Engineer: A leucine on a helix of the target, quinol monooxygenase YgiN from Cytophagia, sits where two helices of our 93-residue minibinder meet its surface.

The target sequence is: MLIRIVRMTFQKEKVEDFLAIFSESKDKIRNFQGCLHLELLRDAEQPHVFMTYSHWDSEQSLEKYRQSALFQTTWAATKLLFADKPLAFSSYSFVKV

The starting binder is: MNLWKLFKLILAKRRGEKNIDYAEYADFVFDEEEDDEVWDLMLYMIQLSDFVKDEEELIKIFNRLAYLLKNDKEGFRREIEKIREFVERKKNA

Predicted structure:
């Protein structure tokens, strides 16, 4: 199981625009082939900072999603709302208690 | 990243186009490996587009920044800082 994290810093006045985009896309992303979990996190201190936290059954499934029209159109619209460069990375659960 | 396609998307959004076909702009999508300067160009052109009335002025600024990014990174950083300060003043005014 691959864990994907994308941290996004939005212009403070554009947060509601982002939330609208995510609301329209979240179920489509969650039901994309190979997606096992999707969660939107908000930074504990910075209300304009969010993370998507997702689980994928493989690196191949994530890459198919990233190349999809769903991802590319959603991401193109979302990038217009950023205040800073996003941070994105993938991990595996190594130790779980 | 195709900076010109990104800039066209910025202009389309600024013009109030309500049914933007983001698929037309998809080839600049998701380049987390892009240099910080490329991201700065995108981020500040987006934000600047809210405050600059003349579209031809935005085009001149974009072309200047694109030239500096390729040929004079110190000049690019100085221009980005001026734009950052301008945008911050406008947002806080």
């Amino acid at each position: 199981m691959l864990i994907r994290i994308v941290r996004m810093t939005f212009q403070k006045e554009k947060v509601e625009d982002f939330l609208a985009i995510f609301s329209e896309s979240k179920d489509k992303i969650r039901n994309f082939q190979g997606c096992l979990h999707l969660e939107l996190l908000r930074d504990a201190e910075q209300p304009h900072v969010f993370m998507t936290y997702s689980h994928w059954d493989s690196e191949q499934s994530l890459e198919k999603y990233r190349q999809s029209a769903l991802f590319q159109t959603t991401w193109a619209a979302t990038k217009l709302l950023f205040a800073d460069k996003p941070l994105a990375f993938s991990s595996y659960s190594f130790v779980k208690v | 990243m195709n900076l010109w396609k990104l800039f066209k998307l910025i202009l389309a959004k600024r013009r109030g186009e309500k049914n933007i076909d983001y698929a037309e702009y998809a080839d600049f999508v998701f380049d987390e490996e892009e240099d910080d300067e490329v991201w700065d160009l995108m981020l500040y052109m987006i934000q600047l587009s809210d405050f600059v009335k003349d579209e031809e002025e935005l085009i001149k600024i974009f072309n200047r920044l694109a030239y500096l990014l390729k040929n004079d990174k110190e000049g690019f950083r100085r221009e980005i800082e001026k734009i950052r300060e301008f945008v911050e003043r406008k947002k806080n005014a």

Analyst: Every structure and binding effect here is computed, and none is measured. Each variant carries replacements in the binder and is compared with the running best, initially the starting design.

Engineer: Leu43, in the binder's second helix, rests against target loop residues Phe82, Ala83 and Asp84. What would you expect Leu43Gln to do to binding?

Analyst: Probably weaken it greatly. The binder cannot be placed reliably. I infer that a polar amide suits this partly nonpolar patch poorly.

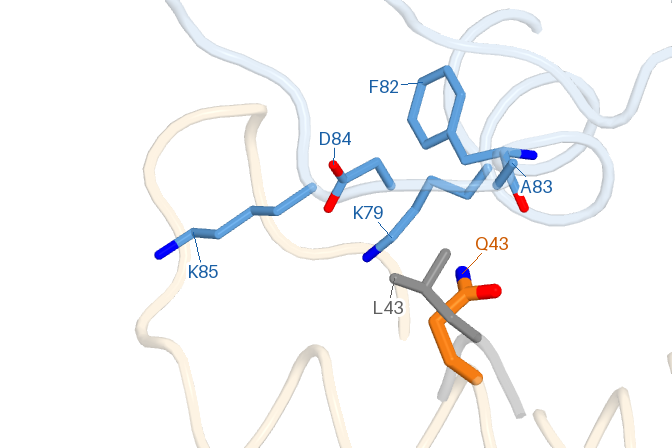
Leu43Gln, with the old side chain gray, the new one orange, and target residues including Phe82, Ala83 and Asp84 blue. In every panel, a dashed line is a polar contact in that particular model; only those that persist from model to model count as bonds in the text.

Engineer: Trp39, on the same binder helix, lies against the target's Lys79, Phe82, Lys85 and Pro86. Does Trp39Ser cost us anything?

Analyst: Yes, predicted binding drops, and no dependable complex emerges. Serine is presumably too small to cover the rings and lysine stems that the indole spans.

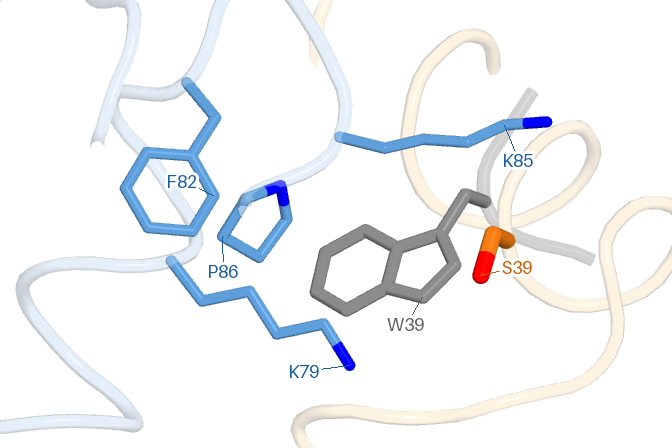
Trp39Ser beside target Lys79, Phe82, Lys85 and Pro86.

Engineer: Describe how Trp39Ile, at that same spot, compares with the running best.

Analyst: It is predicted to bind far more weakly, again without a settled position. Hydrophobicity alone seems insufficient where a broad, flat indole fits.

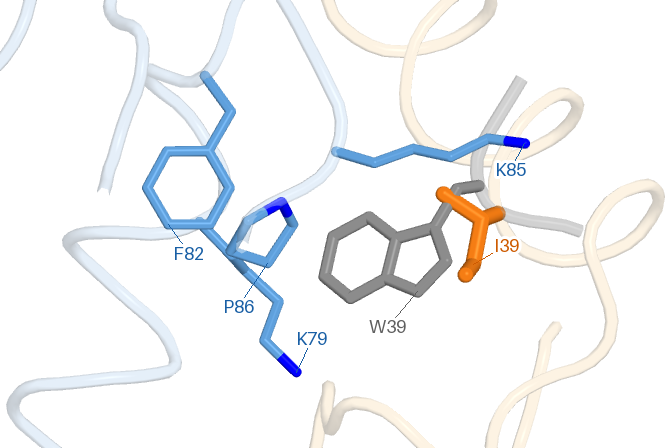
Trp39Ile beside target Lys79, Phe82, Lys85 and Pro86.

Engineer: Leu9 and Lys13, in the binder's first helix, both touch target Leu80. Does Leu9Ile/Lys13Tyr outperform the running best?

Analyst: No, they are predicted to perform alike, so neither replacement stays. Ile9 has no consistent contact, while Tyr13 meets target Leu80 and Leu81. Binder Tyr22 also reaches Leu80, and binder Phe30 gains a backbone hydrogen bond to target Trp75. The gains and the loss may cancel.

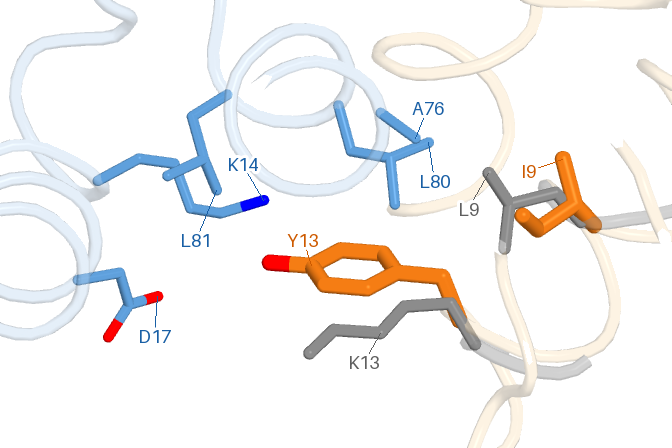
Leu9Ile/Lys13Tyr near target Ala76, Leu80 and Leu81.

Engineer: Binder loop residue Phe30 leans on target Arg66 and Phe71. What should Phe30Leu do to binding, if anything?

Analyst: I expect essentially nothing, and Phe30 stays. Leucine keeps no stable contact, which suggests that this ring's packing contributes little.

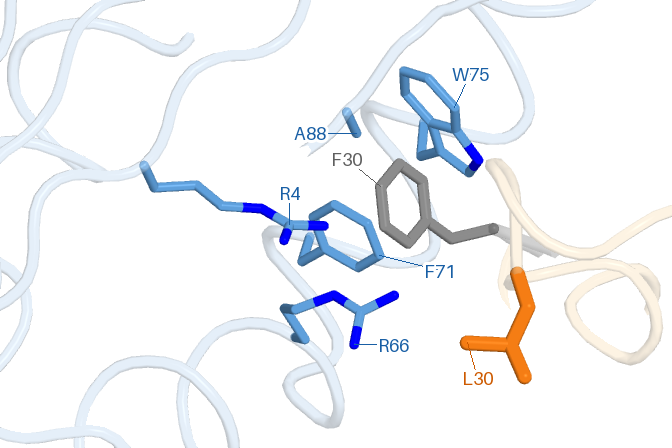
Phe30Leu near target Arg66, Phe71 and Trp75.

Engineer: Binder loop residue Glu34 has a backbone hydrogen bond to target Lys85, and our Leu43 covers the target's Phe82 patch. Is there a cost to Glu34Lys/Leu43Arg?

Analyst: Yes, modelled binding weakens, and the binder's placement is uncertain. Added positive charge near Lys85 or lost nonpolar packing could be responsible, but the pair does not separate them.

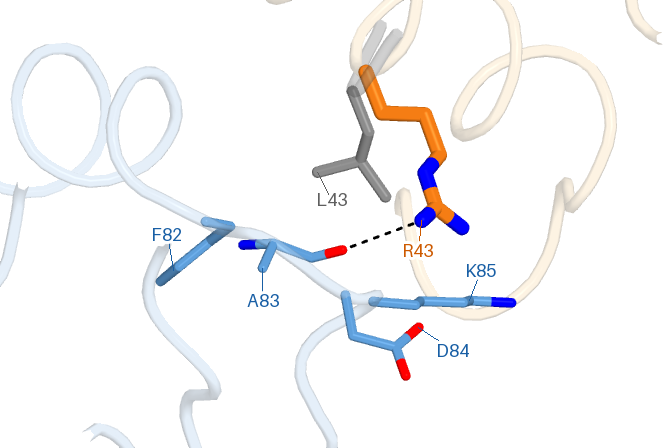
Leu43Arg beside target Phe82, Ala83, Asp84 and Lys85.

Engineer: Binder Leu9 touches target Leu80, and Lys91, in our fourth helix, forms a salt bridge with target Glu13. How does Leu9His/Lys91Ser compare with the running best?

Analyst: It is predicted to bind far more weakly, with no trustworthy arrangement of the two chains. Histidine may be too polar beside Leu80, and serine has no charge to offer Glu13. Either could contribute.

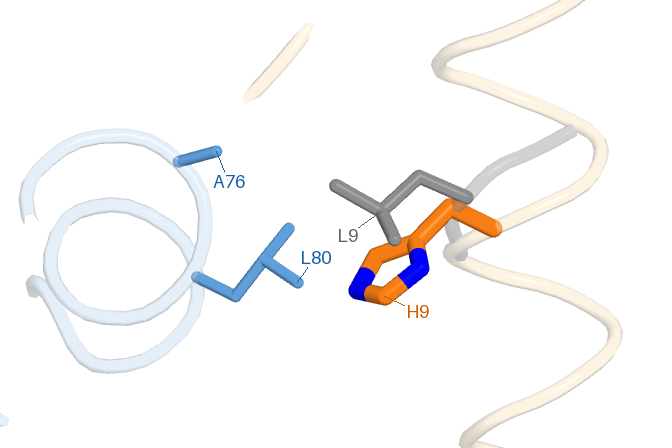
Leu9His near target Ala76 and Leu80.

Engineer: Back to binder Leu43, against target Phe82, Ala83 and Asp84. Does Leu43Ile outperform the running best?

Analyst: Yes, it is predicted to bind more tightly and becomes the running best. Ile43 touches target Ala83 and Asp84. It gains no partner, so the contacts do not explain the improvement, though its branching may fit the loop better.

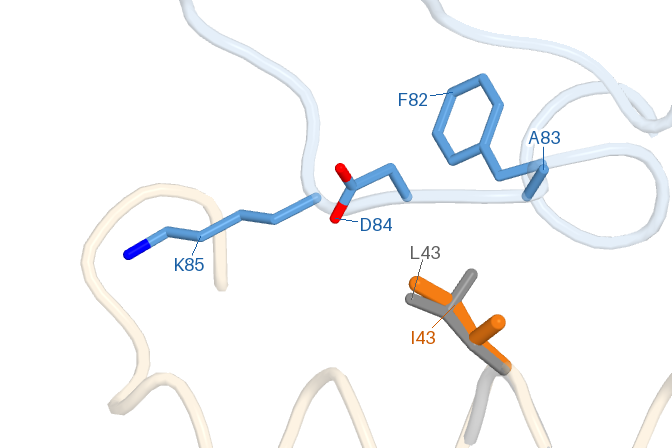
Leu43Ile beside target Phe82, Ala83, Asp84 and Lys85.

Engineer: In our second helix, Met42 lies along target Lys79 and Gln47 against target Gln11. What would you expect from Met42Glu/Gln47Leu?

Analyst: I expect stronger binding, and both replacements carry forward. Glu42 forms a salt bridge with Lys79, Leu47 keeps the contact with Gln11, and binder Asp27 gains a backbone hydrogen bond to target Gln72. Pairing the lysine with an acid plausibly helps, but neither replacement is tested alone.

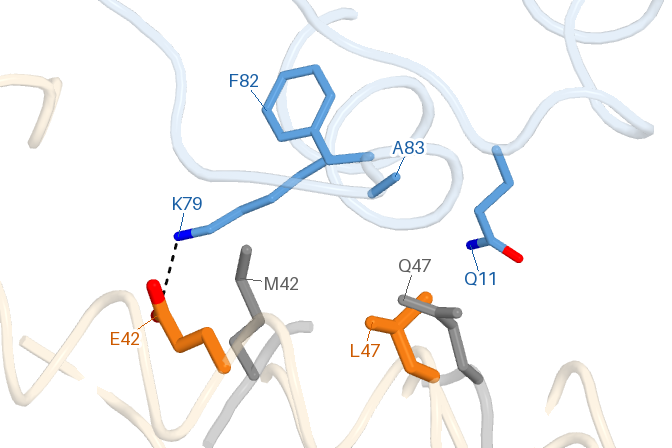
Met42Glu/Gln47Leu near target Gln11, Lys79, Phe82 and Ala83.

Engineer: In our first helix, Leu6 only grazes target Lys79 and Leu80, and Ile10 just reaches Leu80. Does Leu6Gln/Ile10Tyr cost us anything?

Analyst: Yes, a great deal of predicted binding. Gln6 brushes target Ala76 and Lys79, Tyr10 presses on Leu80, and binder Asp36 gains packing against target Lys85. But binder Tyr22 leaves target Ala76, and binder Asp50 loses its salt bridge with target Lys14. The bulkier tyrosine may shift the binder, or glutamine may be too polar here.

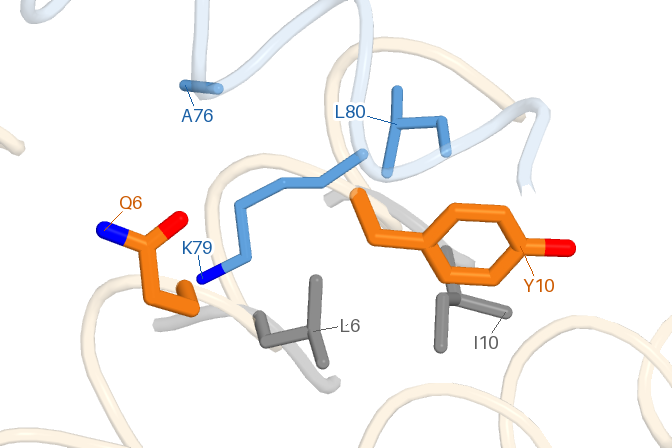
Leu6Gln/Ile10Tyr near target Ala76, Lys79 and Leu80.

Engineer: Binder loop residue Ala23 skims target Thr73, while our Trp39 still spans target Lys79, Phe82, Lys85 and Pro86. Describe how Ala23Ile/Trp39Phe binds compared with the running best.

Analyst: Far more weakly, by prediction. Ile23 reaches target Ala69 and Thr73, but Phe39 keeps only Lys85 and Pro86, and binder Asp27 loses its hydrogen bond to target Gln72. A single ring appears too short to bridge the site, although Ile23 could share the blame.

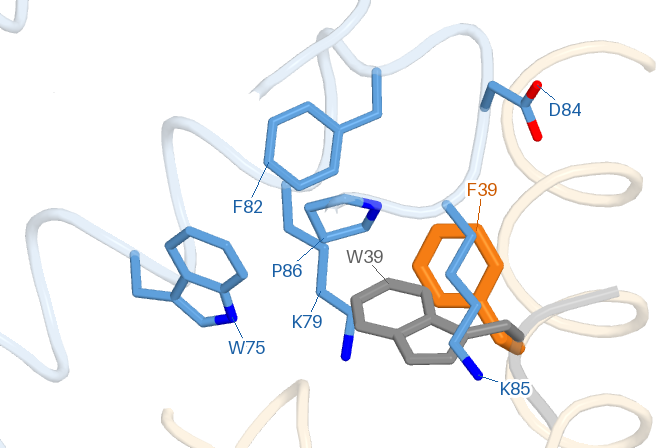
Trp39Phe beside target Lys79, Phe82, Lys85 and Pro86.

Engineer: Binder loop residue Ala26 sits against target Gln72, and our Ile43 now meets target Phe82, Ala83 and Asp84. Does Ala26Ile/Ile43Asn outperform the running best?

Analyst: No, it is predicted to underperform badly, and where the binder sits is unclear. Asparagine may repeat glutamine's mismatch at position 43, with possible crowding from the larger Ile26.

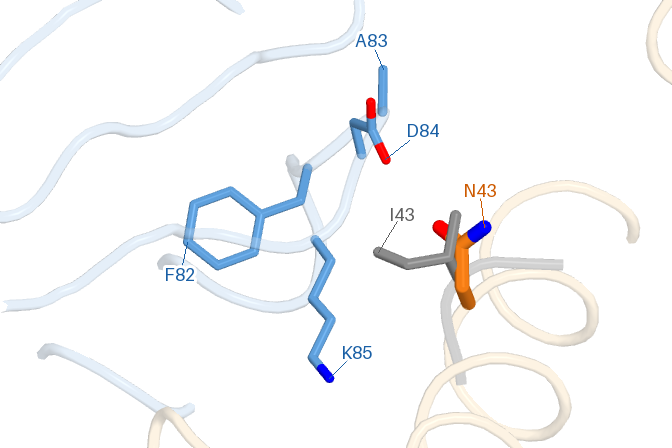
Ile43Asn beside target Phe82, Ala83, Asp84 and Lys85.

Engineer: Binder Leu6 has only glancing contact with target Lys79 and Leu80, as does binder Ala23 with target Thr73. What should Leu6Phe/Ala23Lys do to binding?

Analyst: The prediction is that it strengthens it, so both replacements join the running best. Phe6 settles against Lys79 and Leu80, Lys23 lies on Thr73, and binder Glu33 gains a salt bridge with target Arg66. Both larger side chains seem to close gaps, though their shares are unknown.

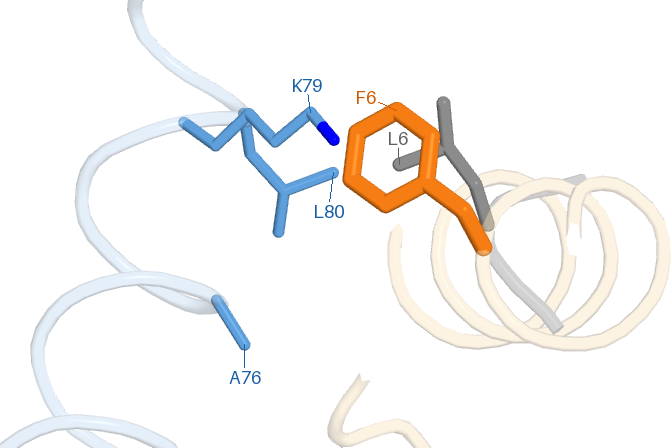
Leu6Phe near target Ala76, Lys79 and Leu80.

Engineer: Binder Leu9 now contacts target Ala76 and Leu80, with our Lys23 on target Thr73. Is there a cost to Leu9Ile/Lys23Glu?

Analyst: Yes, computed binding falls. Ile9 retains only Leu80, Glu23 hardly reaches target Ala69 and Thr73, and binder Glu33 parts from target Arg66. Isoleucine loses contact in both variants that put it at position 9, so leucine's shape may fit better, but the charge reversal at 23 could also matter.

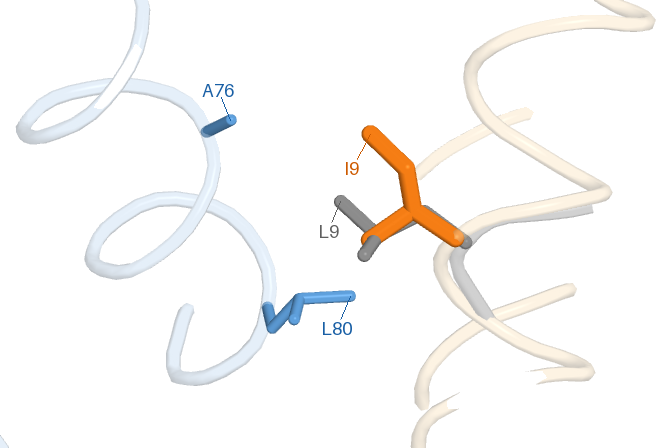
Leu9Ile near target Ala76 and Leu80.

Engineer: Binder loop residue Phe28 brushes target Gln67 and Gln72. How does Phe28Asp compare with the running best?

Analyst: It is predicted to bind about as well, and is not kept. Asp28 makes a backbone hydrogen bond to Gln72, while the salt bridge from binder Glu33 to target Arg66 disappears. The ring apparently adds little at this edge.

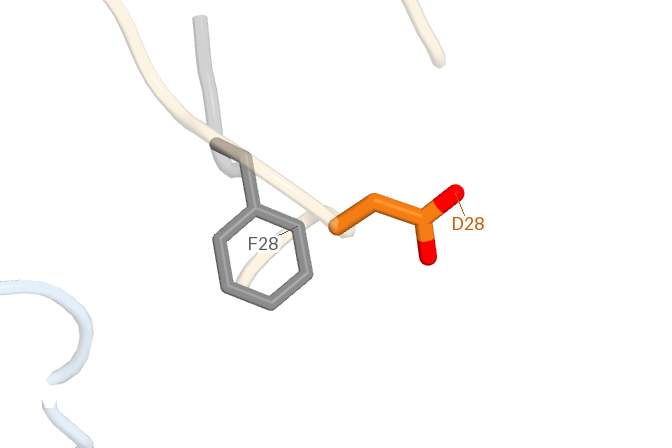
Phe28Asp, with the old binder laid onto the new pose and no target residue close enough to be drawn.

Engineer: Binder Trp39 now touches target Trp75 as well as Lys79, Phe82, Lys85 and Pro86, while our Lys91 no longer has a consistent partner. Does Trp39Ile/Lys91His outperform the running best?

Analyst: No, its predicted binding is far poorer. Ile39 reaches only Lys85, His91 finds no regular contact, and binder Asp36 loses its salt bridge with Lys85. Losing the indole is the likely cause, since Trp39Ile alone also fares very badly.

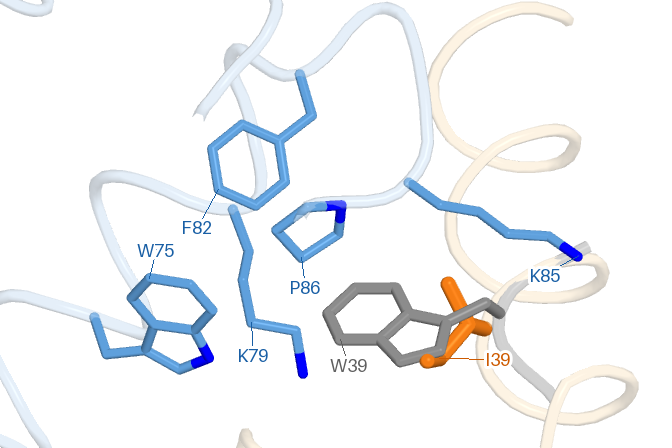
Trp39Ile beside target Trp75, Lys79, Phe82, Lys85 and Pro86.

Engineer: In our second helix, Glu42 lies along target Lys79 and pairs with its charge, and Ile46 touches target Leu80. What would you expect Glu42Ser/Ile46Trp to do?

Analyst: I expect it to weaken binding greatly, and no reliable placement emerges. Serine cannot form the salt bridge, and tryptophan may be too large for the space beside Leu80. The two effects cannot be told apart.

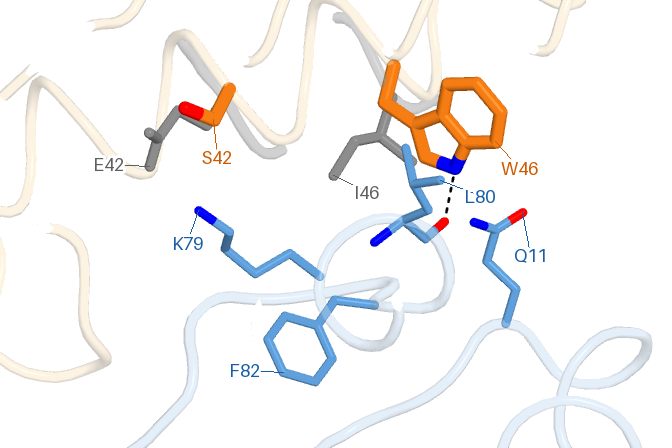
Glu42Ser/Ile46Trp near target Gln11, Lys79, Leu80 and Phe82.

Engineer: Binder loop residue Tyr22 covers target Thr73, Ala76 and Ala77, and Asp36, in our second helix, forms a salt bridge with target Lys85. Does Tyr22Ile/Asp36Ser cost us anything?

Analyst: Yes, modelled binding declines. Ile22 touches only Thr73, Ser36 offers Lys85 a hydrogen bond in place of the salt bridge, and binder Glu33 loses target Arg66. The small alanines probably leave a shallow surface that a ring covers better, and the lost charge may add to the cost.

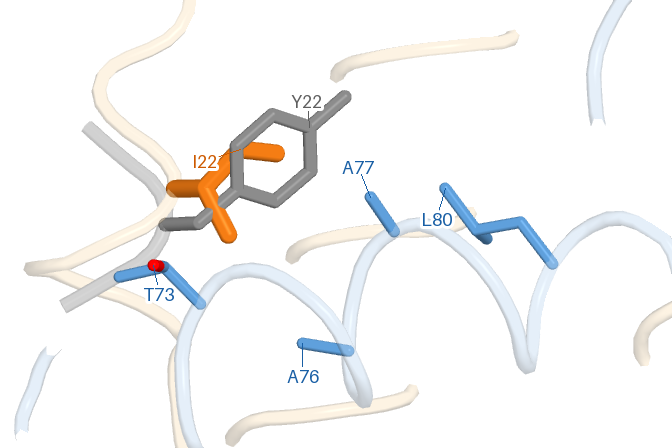
Tyr22Ile near target Thr73, Ala76, Ala77 and Leu80.

Engineer: Binder loop residue Asp27 now just grazes target Gln72, and our Ile43 rests on target Phe82, Asp84 and Lys85. Describe how Asp27Leu/Ile43Lys compares with the running best.

Analyst: It is predicted to bind far more weakly. Leu27 reaches target Ala76 and Lys43 forms a salt bridge with Asp84, but the packing at position 43 goes, as does binder Glu33's bridge to target Arg66. A new charge pair seemingly cannot replace that nonpolar fit, though Leu27 may also disturb the loop.

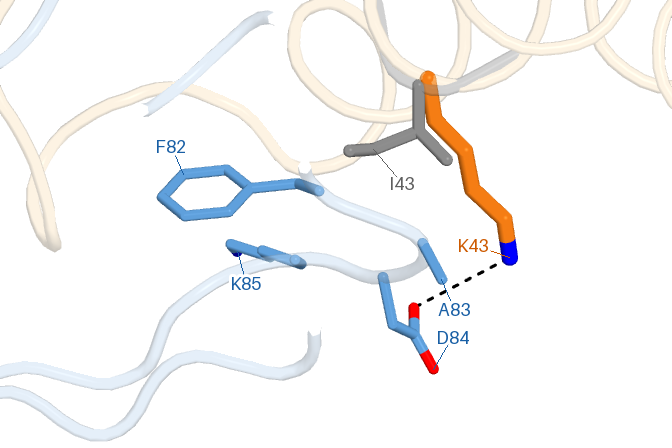
Ile43Lys beside target Phe82, Ala83, Asp84 and Lys85.

Engineer: Which design ranks highest overall?

Analyst: The one carrying Leu6Phe/Ala23Lys/Met42Glu/Leu43Ile/Gln47Leu. It is predicted to bind far better than the start, with a confidently modelled interface.

Its sequence is: MNLWKFFKLILAKRRGEKNIDYKEYADFVFDEEEDDEVWDLEIYMILLSDFVKDEEELIKIFNRLAYLLKNDKEGFRREIEKIREFVERKKNA

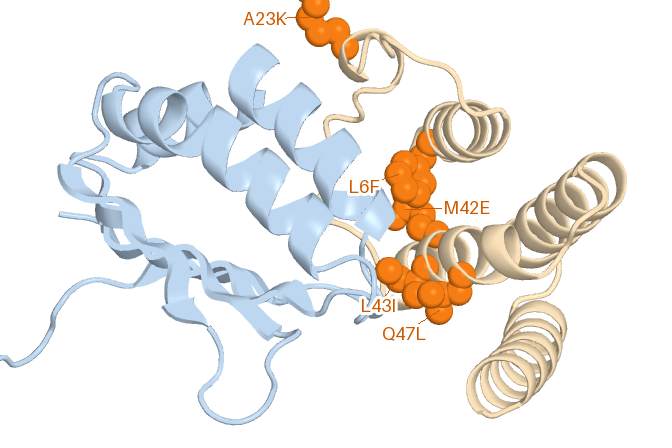
The whole final complex, with the target pale blue, the binder pale orange, and side chains that differ from the start as orange spheres.

Engineer: What does this target want from a binder?

Analyst: The predictions favor a tryptophan at binder position 39, spanning target Trp75, Lys79, Phe82, Lys85 and Pro86, and a branched nonpolar residue at 43 against the same loop, with isoleucine ahead of leucine. Single replacements support both choices.

The remaining preferences rest on paired replacements and modelled contacts. Target Leu80 is surrounded by nonpolar binder residues Phe6, Leu9 and Ile46. Binder Tyr22 and Lys23 cover the surface around target Thr73, and binder Leu47 meets target Gln11. Binder acids answer the target's basic residues: Glu42 pairs with Lys79, Asp36 with Lys85, Asp50 with Lys14, and Glu32 with Arg4 and Arg66. Binder positions 28 and 30 look tolerant of change.

The predictions disfavor shrinking Trp39 or putting polar or positively charged side chains at 43, even when a salt bridge results. Less certainly, they argue against polar residues at 6 and 9, and against large aromatic rings at 10 and 46.